# Reading the interface of a minibinder against PagL

The starting design is an 81-residue minibinder that lays two helices across the strands and adjoining loops of PagL, the lipid A deacylase of Bordetella bronchiseptica. Every structure and effect on binding here is a computed estimate, plausible but unmeasured.

Target sequence: CATAQAQPTQGGVSLHYGIGDHYQRVTLNYETPTLWSHQFGGNWGRLDLTPELGASYWWADGSRSPGHVWQASAIPMFRWWTGERFYIEAGIGATVFSSTSFADKRIGSAFQFGDHIGLGFLLTPSNRIGLRYSHFSNAGIKEPNPGLDIVQLTYTYQF

Starting design: DHLSPAEKQARSDKMIIMKVLTLLIGFRTTFKNLQKEHYRLVKEAGGDKKEKARILREYAAKEFAAVVNFIQAVMQVAKDQ

Folding the sequences together gives this model.
């Protein structure tokens, strides 16, 4: 291996648990192999493109309606590995919800995009943990549109 | 033409970052436009469930294609150097 960084992954499976405004989310997520990488000079690290495919279930506290929604997502995720064990990530992805409403909020159209930012830490060569913030909106097509925000703990087993 | 290796690398890094950012902006714009058109067509379909289902399938395919096209475009960035 010619890199001083963690090796680009050959894929992975993740579980995410998220908490938002009196609602929660669980995600089963697949990462493809890293499809593109760029190594920066000056020990600035490496930028990887690692697409993700996820299926998620959201549920609301209390009596808000609808009380649940399913979601599927496709995210071309960029990860900047600044060293051997730490990365910062960001991505914009396609998502579809099973309903246009959740937790007394209008989600908008069934198709939305999500904005994602996070960070993570490699515990072993195969095990990562992370923290991700995601915002899902319908790009201002329906108003008012506050969107859905979720902060997530992630665990990934990478191959 | 007398840049150090470190200066050449920094220039290349900046160019790669700018190309990826340009692609991201285009990708977000493409997605926003697809959402606008999908919303308009669904509104025009009114209560026609068959037409709404057709529109949903069509635009799901277009949105997935946009993701794939973006990934492919990023994969070409370093190859044009």
């Amino acid at each position: 291996c010619a890199t001083a960084q963690a090796q680009p992954t050959q894929g992975g499976v993740s579980l995410h648990y998220g908490i938002g405004d009196h609602y929660q989310r669980v995600t089963l997520n697949y990462e493809t192999p890293t499809l593109w990488s760029h190594q920066f000079g000056g020990n600035w690290g490496r930028l990887d493109l690692t697409p993700e495919l996820g299926a998620s279930y959201w549920w609301a506290d209390g009596s808000r309606s609808p009380g649940h929604v399913w979601q599927a997502s496709a995210i071309p995720m960029f990860r900047w590995w600044t060293g051997e064990r730490f990365y910062i990530e960001a991505g914009i992805g396609a998502t579809v919800f099973s309903s246009t409403s959740f937790a007394d909020k209008r989600i908008g159209s069934a198709f939305q995009f999500g904005d994602h930012i996070g960070l993570g830490f490699l515990l072993t060569p195969s095990n990562r943990i992370g923290l991700r913030y995601s915002h899902f909106s319908n790009a201002g097509i329906k108003e008012p549109n506050p969107g859905l925000d979720i902060v997530q703990l992630t665990y990934t087993y990478q191959f | 033409d007398h840049l150090s290796p470190a200066e050449k690398q920094a220039r290349s890094d900046k160019m790669i970052i700018m190309k990826v950012l340009t692609l991201l902006i285009g990708f977000r714009t493409t997605f926003k436009n697809l959402q606008k058109e999908h919303y308009r067509l669904v509104k025009e379909a009114g209560g026609d469930k068959k037409e709404k289902a057709r529109i949903l399938r069509e635009y799901a395919a277009k949105e997935f294609a946009a993701v794939v096209n973006f990934i492919q475009a990023v994969m070409q960035v370093a190859k044009d150097q």

Helix 1 runs from the target's Trp36, His38 and Phe40, past Ile92 and Phe113, to the loop carrying Ile141. Helix 2 returns from the target's Phe111 toward Phe78 and Trp36. Each step below changes the binder and is compared with the reference, the best design so far.

## The helices over the target's strands

Does changing His38 to Gln and Tyr39 to Trp compromise recognition of the target? Yes, predicted recognition suffers badly. The binder's His38 rests on target Phe111, whereas Gln only grazes Ser109 and Ala139. Trp39 leaves target Ile141 to hydrogen bond with the Gly140 backbone, and the binder shifts. Either substitution could be responsible, and neither is kept.

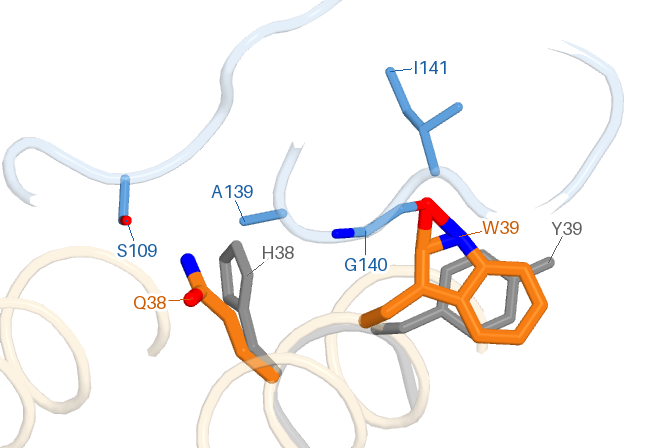
His38 to Gln and Tyr39 to Trp, with the old binder laid onto the new pose, old side chains gray, new ones orange, and target Ser109, Ala139, Gly140 and Ile141 blue. Here and below, any dashes link polar atoms that lie close in one sampled model; some don't hold up in repeat predictions, and the text doesn't count them.

Do Arg28 to Glu and Glu63 to Phe make this a better binder? No, it is predicted to be no different, so the reference stays. Position 28 loses target Ile92 and its salt bridge to Asp115 but still meets Phe113, while Phe63 lies against target Phe111 as Glu does. The salt bridge may be dispensable, or the new ring may offset its loss.

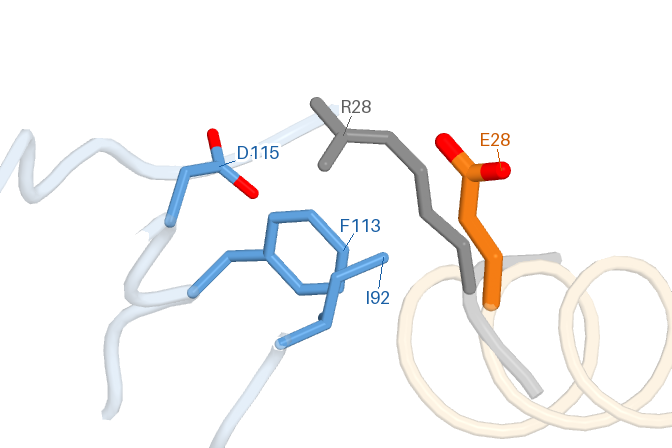
Arg28 to Glu beside target Ile92, Phe113 and Asp115.

Is Phe31 to Asn an improvement or a regression in binding? A predicted improvement, and it becomes the reference. Phe touches target Ala94 and Phe113, while Asn keeps only Phe113. Meanwhile the binder's Glu63 reaches Ala94 and its Tyr59 meets target Phe111, suggesting that removing the bulky ring lets helix 2 settle against the strands.

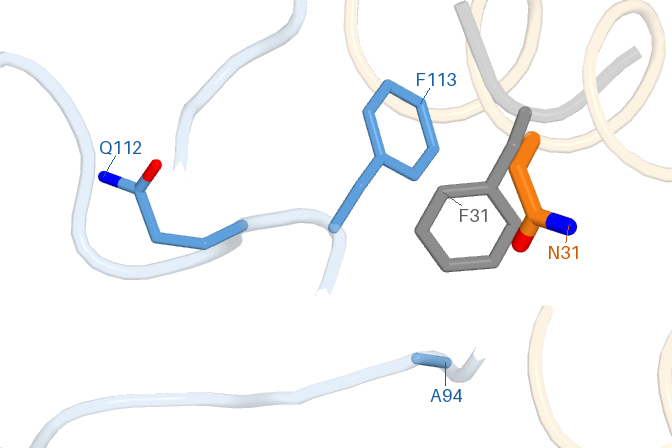
Phe31 to Asn beside target Ala94, Gln112 and Phe113.

Do Ile16 to Val and Ala78 to Asp compromise recognition? No, modelled recognition improves, and both carry forward. Val16 preserves the packing against target Trp36 and His38. Where Ala78 has no lasting partner, Asp hydrogen bonds to that same histidine, and the binder's Val77 gains a backbone hydrogen bond to Trp36. These bonds may secure the binder's tail, though the two substitutions are not separated.

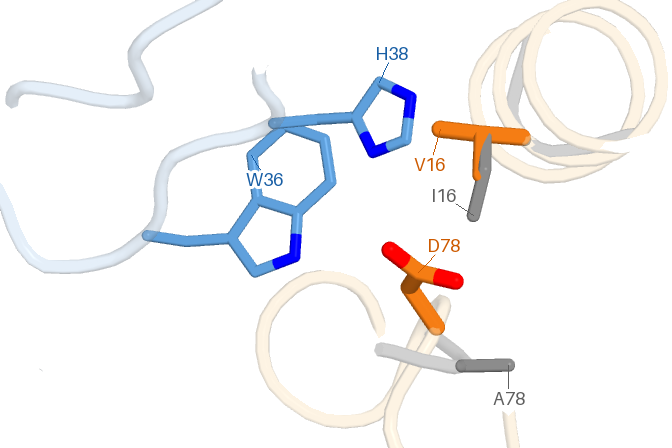
Ile16 to Val and Ala78 to Asp beside target Trp36 and His38.

## Around the target's Phe111 and Phe113

Do Tyr59 to Thr and Ala60 to Val make a better binder? Yes, slightly, in the prediction, and both join the reference. Tyr59 only brushes target Phe111, whereas the compact Thr sits against it. Position 60 trades Phe111 for a faint touch on target Val96. On helix 1, Gln35 rearranges to hydrogen bond with target Gln112 and the Ser137 backbone, so the benefit may be partly indirect.

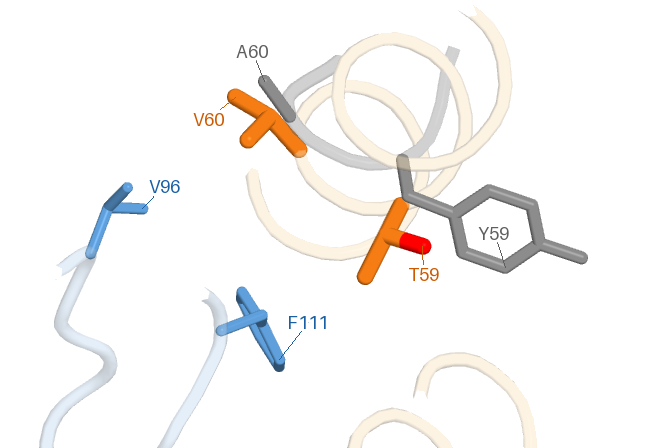
Tyr59 to Thr and Ala60 to Val beside target Val96 and Phe111.

Is Leu34 to Met with Tyr39 to Ile an improvement or a regression? Neither: computed binding is on par, and the pair is set aside. Met34 leans more fully on target Phe111 than Leu does, while position 39 exchanges target Gly108 and Ile141 for Ser109. Gains and losses may simply cancel.

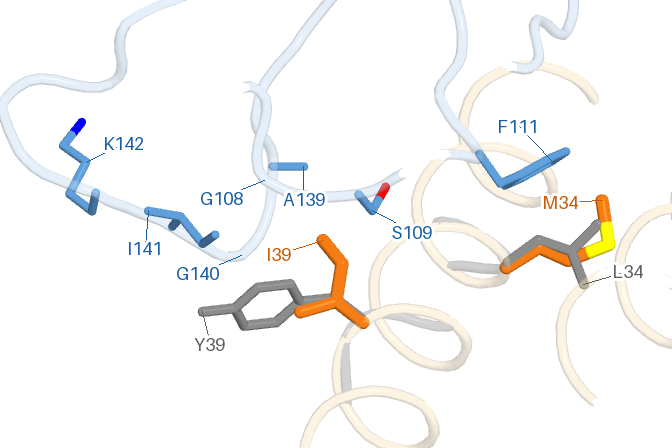
Leu34 to Met and Tyr39 to Ile near target Gly108, Ser109, Phe111 and Ile141.

Do Asn31 to Leu and Lys32 to Met compromise recognition? No, predicted recognition is unaffected, and the reference stands. Both positions keep target Phe113, with Leu adding Ala94 and Met adding Ala139, but the binder's Leu24 and Arg28 let go of target Ile92. Position 31 apparently need not be polar.

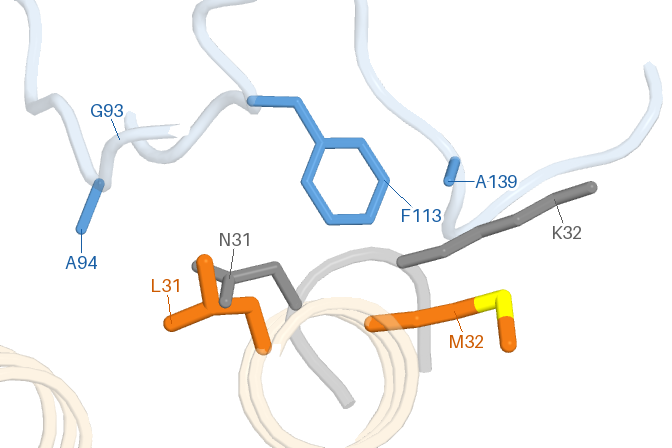
Asn31 to Leu and Lys32 to Met near target Ala94, Phe113 and Ala139.

## The target's Trp36 patch and the loops at the opposite end

Do Thr59 to Val and Val74 to Phe make a better binder? No, the prediction is a far worse one, and both are dropped. Val59 retains target Phe111. Phe74 still meets target Trp36, Leu49 and Phe78 but loses the backbone hydrogen bond to Trp36, and the binder's Val20 comes away from Trp36 and Phe78. The ring probably crowds a patch that the helices share, although it is not tested alone.

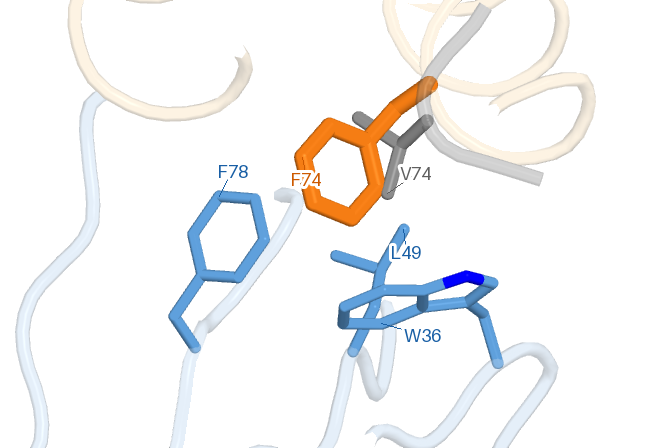
Val74 to Phe among target Trp36, Leu49 and Phe78.

Is Val20 to Leu with Lys36 to Ser an improvement or a regression? Neither, as expected binding matches the reference, which stays. Leu20 covers target Trp36 and Phe78 just as Val does, so a little more aliphatic bulk seems to fit. Binder position 36 only skims the target loop around Ala139 with either side chain.

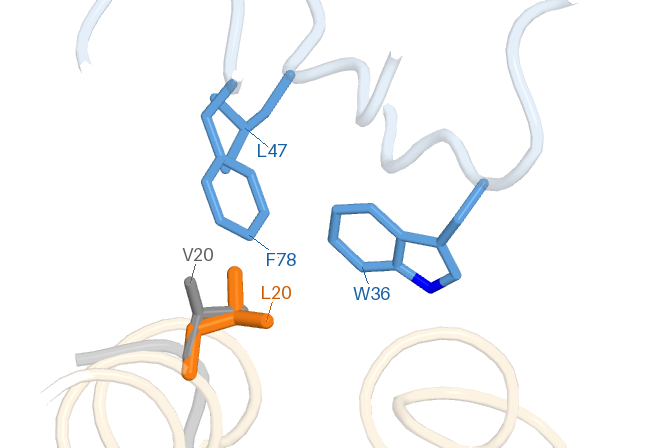
Val20 to Leu near target Trp36, Leu47 and Phe78.

Do Val16 to Asp and Tyr39 to Trp compromise recognition? Yes, modelled recognition weakens, and neither is kept. Asp16 hydrogen bonds to target His38 but gives up Trp36, plausibly because a carboxylate is a poor cover for an aromatic face. Trp39 keeps target Ile141 and swaps Gly108 for Lys142, so it may share the cost.

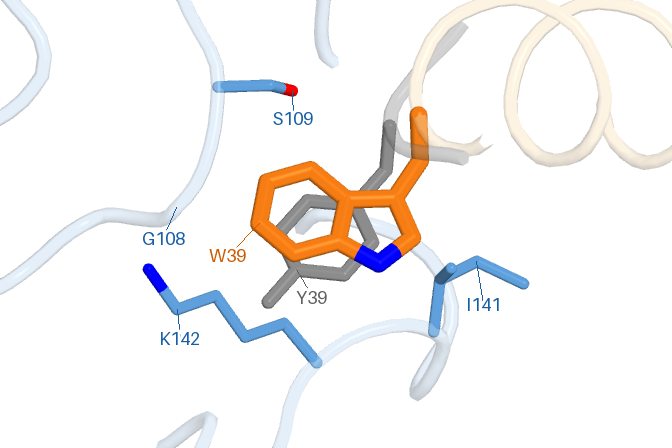
Tyr39 to Trp near target Gly108, Ser109, Ile141 and Lys142.

Do Val16 to Trp and Asn31 to Ile make a better binder? No, a much worse one by prediction, so the reference holds. Trp16 adds target Phe40 and Leu47 to Trp36 and His38, and Ile31 keeps Phe113. Elsewhere, the binder's Gln9, Leu24 and Lys32 lose their packing on target Gly41, Ile92 and Phe113 respectively. The large indole or the branched Ile may disturb how helix 1 lies.

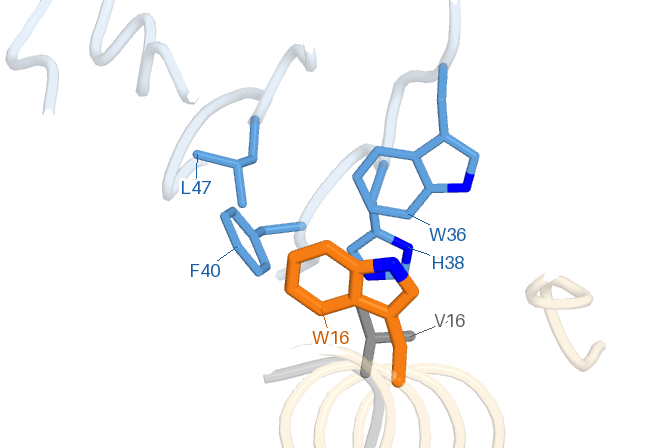
Val16 to Trp among target Trp36, His38, Phe40 and Leu47.

## Along the face of helix 1

Is Gln9 to Ser with Gln35 to Tyr an improvement or a regression? A regression in predicted binding, and both glutamines stay. The shorter Ser9 scarcely reaches target Gly41. Tyr35 still lies against target Phe111 and Phe113 but lacks the hydrogen bonds to Gln112 and the Ser137 backbone. An amide may suit this polar spot better than a ring, though Ser9 could contribute too.

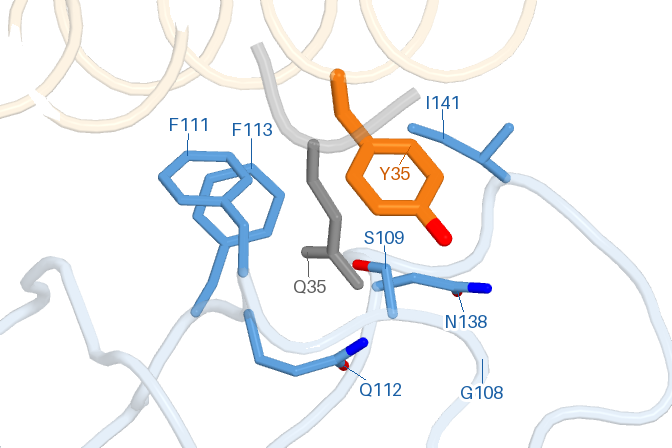
Gln35 to Tyr near target Phe111, Gln112, Phe113, Asn138 and Ile141.

Do Phe27 to Met and Tyr39 to Asp compromise recognition? No, computed recognition is about the same, and the reference is unchanged. Met27 keeps target Ile92 and trades Pro76 for Phe113, so a flexible hydrophobic chain seems able to replace the ring. Asp39 loses target Gly108 but still reaches Ile141.

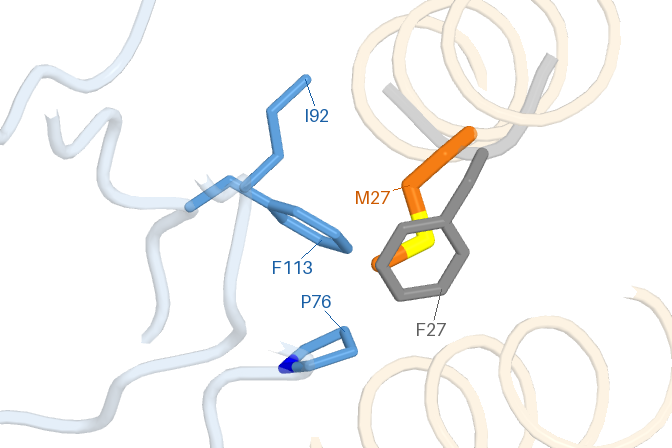
Phe27 to Met near target Pro76, Ile92 and Phe113.

Do Lys32 to Met and His38 to Phe make a better binder? No, it is modelled as no different, and neither carries forward. Position 32 leaves target Phe113 for a glancing contact with Ile141. Phe38 rests on target Phe111 as the histidine does, suggesting that either flat ring can serve there.

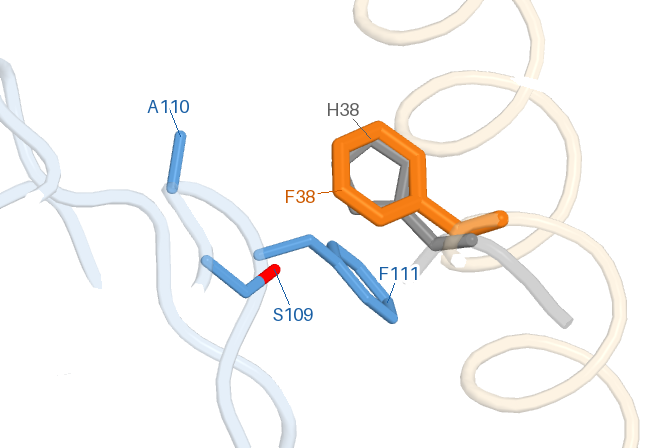
His38 to Phe beside target Ser109, Ala110 and Phe111.

Is Phe27 to Tyr with His38 to Phe an improvement or a regression? Neither: predicted binding is level, so the reference remains. Tyr27 preserves the contacts with target Pro76 and Ile92, and Phe38 adds target Ala110 to Phe111. The binder's Arg28 loses its salt bridge to Asp115, another sign that this pairing may be optional.

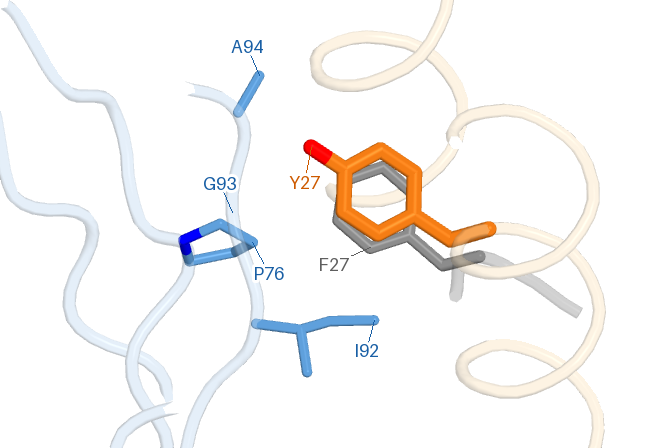
Phe27 to Tyr near target Pro76, Ile92, Gly93 and Ala94.

## Side chains facing the target's aromatic rings

Does Val74 to Ile compromise recognition? No, recognition is expected to be unaffected, and Val stays. Ile keeps the packing on target Trp36, Leu49 and Phe78 and the backbone hydrogen bond to Trp36. Its extra carbon appears to fit without adding anything useful.

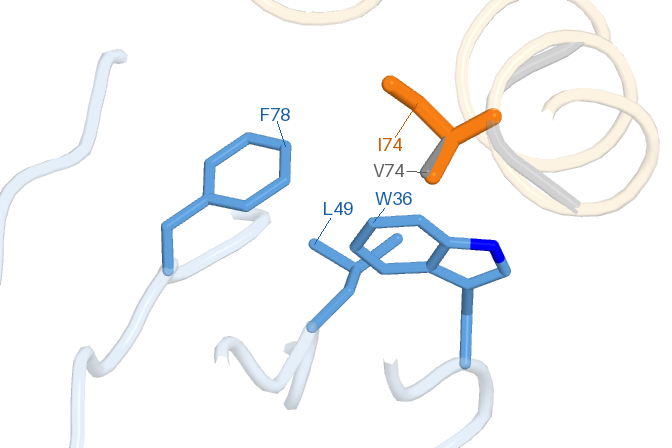
Val74 to Ile among target Trp36, Leu49 and Phe78.

Does Lys32 to Met alone make a better binder? No, the prediction is much the same, and Lys is retained. Both side chains lie against target Phe113, which suggests that the contact uses lysine's hydrocarbon stem and does not need its charge.

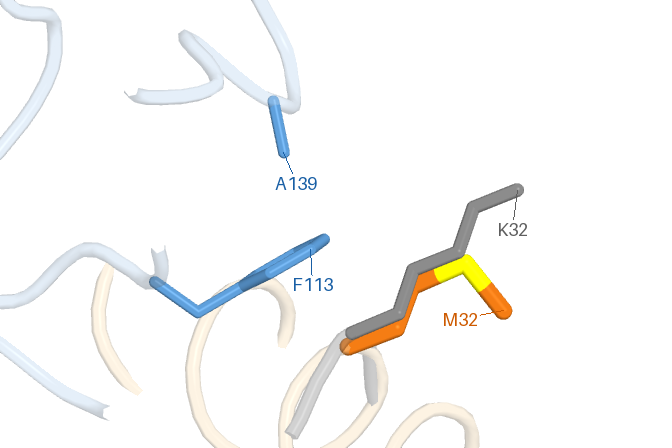
Lys32 to Met near target Phe113 and Ala139.

Is Tyr39 to Phe with Val74 to Leu an improvement or a regression? Neither, with modelled binding on par, and the pair is not adopted. Phe39 keeps target Gly108 and moves from Ile141 to Gly140. Leu74 preserves valine's packing partners and its backbone hydrogen bond to target Trp36, consistent with a site that accepts moderate aliphatic side chains.

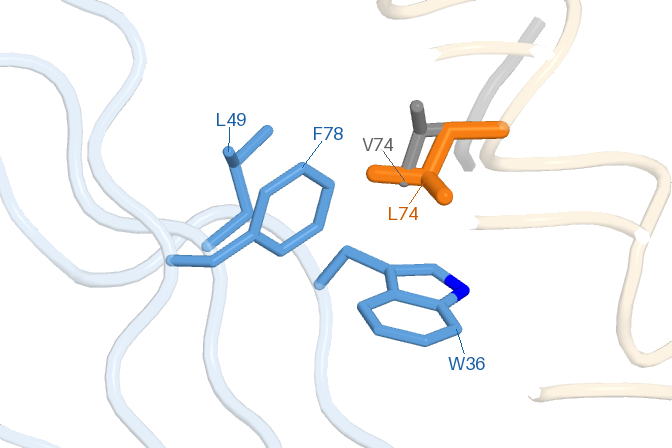
Val74 to Leu among target Trp36, Leu49 and Phe78.

## The whole interface

The best design overall carries Ile16 to Val, Phe31 to Asn, Tyr59 to Thr, Ala60 to Val and Ala78 to Asp. It is predicted to bind far better than the start, with a confidently modelled interface.

Final design: DHLSPAEKQARSDKMVIMKVLTLLIGFRTTNKNLQKEHYRLVKEAGGDKKEKARILRETVAKEFAAVVNFIQAVMQVDKDQ

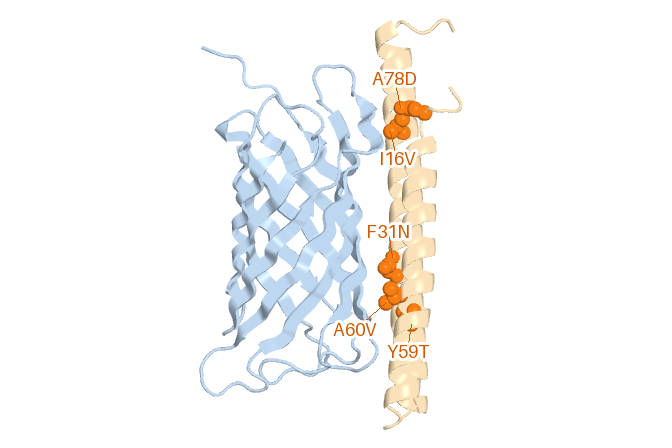
The final complex, with the target pale blue, the binder pale orange and the side chains that differ from the start as orange spheres.

So what does PagL want from a binder? Around the target's Trp36 and Phe78, the predictions favor modest aliphatic side chains at binder positions 16, 20 and 74, with backbone hydrogen bonds to Trp36 and an Asp78 that reaches target His38. In the middle, they favor hydrophobic cover for target Ile92 from positions 24 and 27, and something smaller than Phe, such as Asn, at 31. Around target Phe111, the favored arrangement has a hydrogen-bonding Gln35, a ring at 38 and, by a slight margin, Thr59 paired with Val60.

Positions 27, 32 and 39 tolerate some variety. The predictions argue against large aromatics at 16 and 74, Asp at 16, Tyr at 35 and Trp at 39, though each of these warnings comes from paired substitutions. Above all, they favor side chains that fit their own patch while leaving the rest of both helices seated on the target.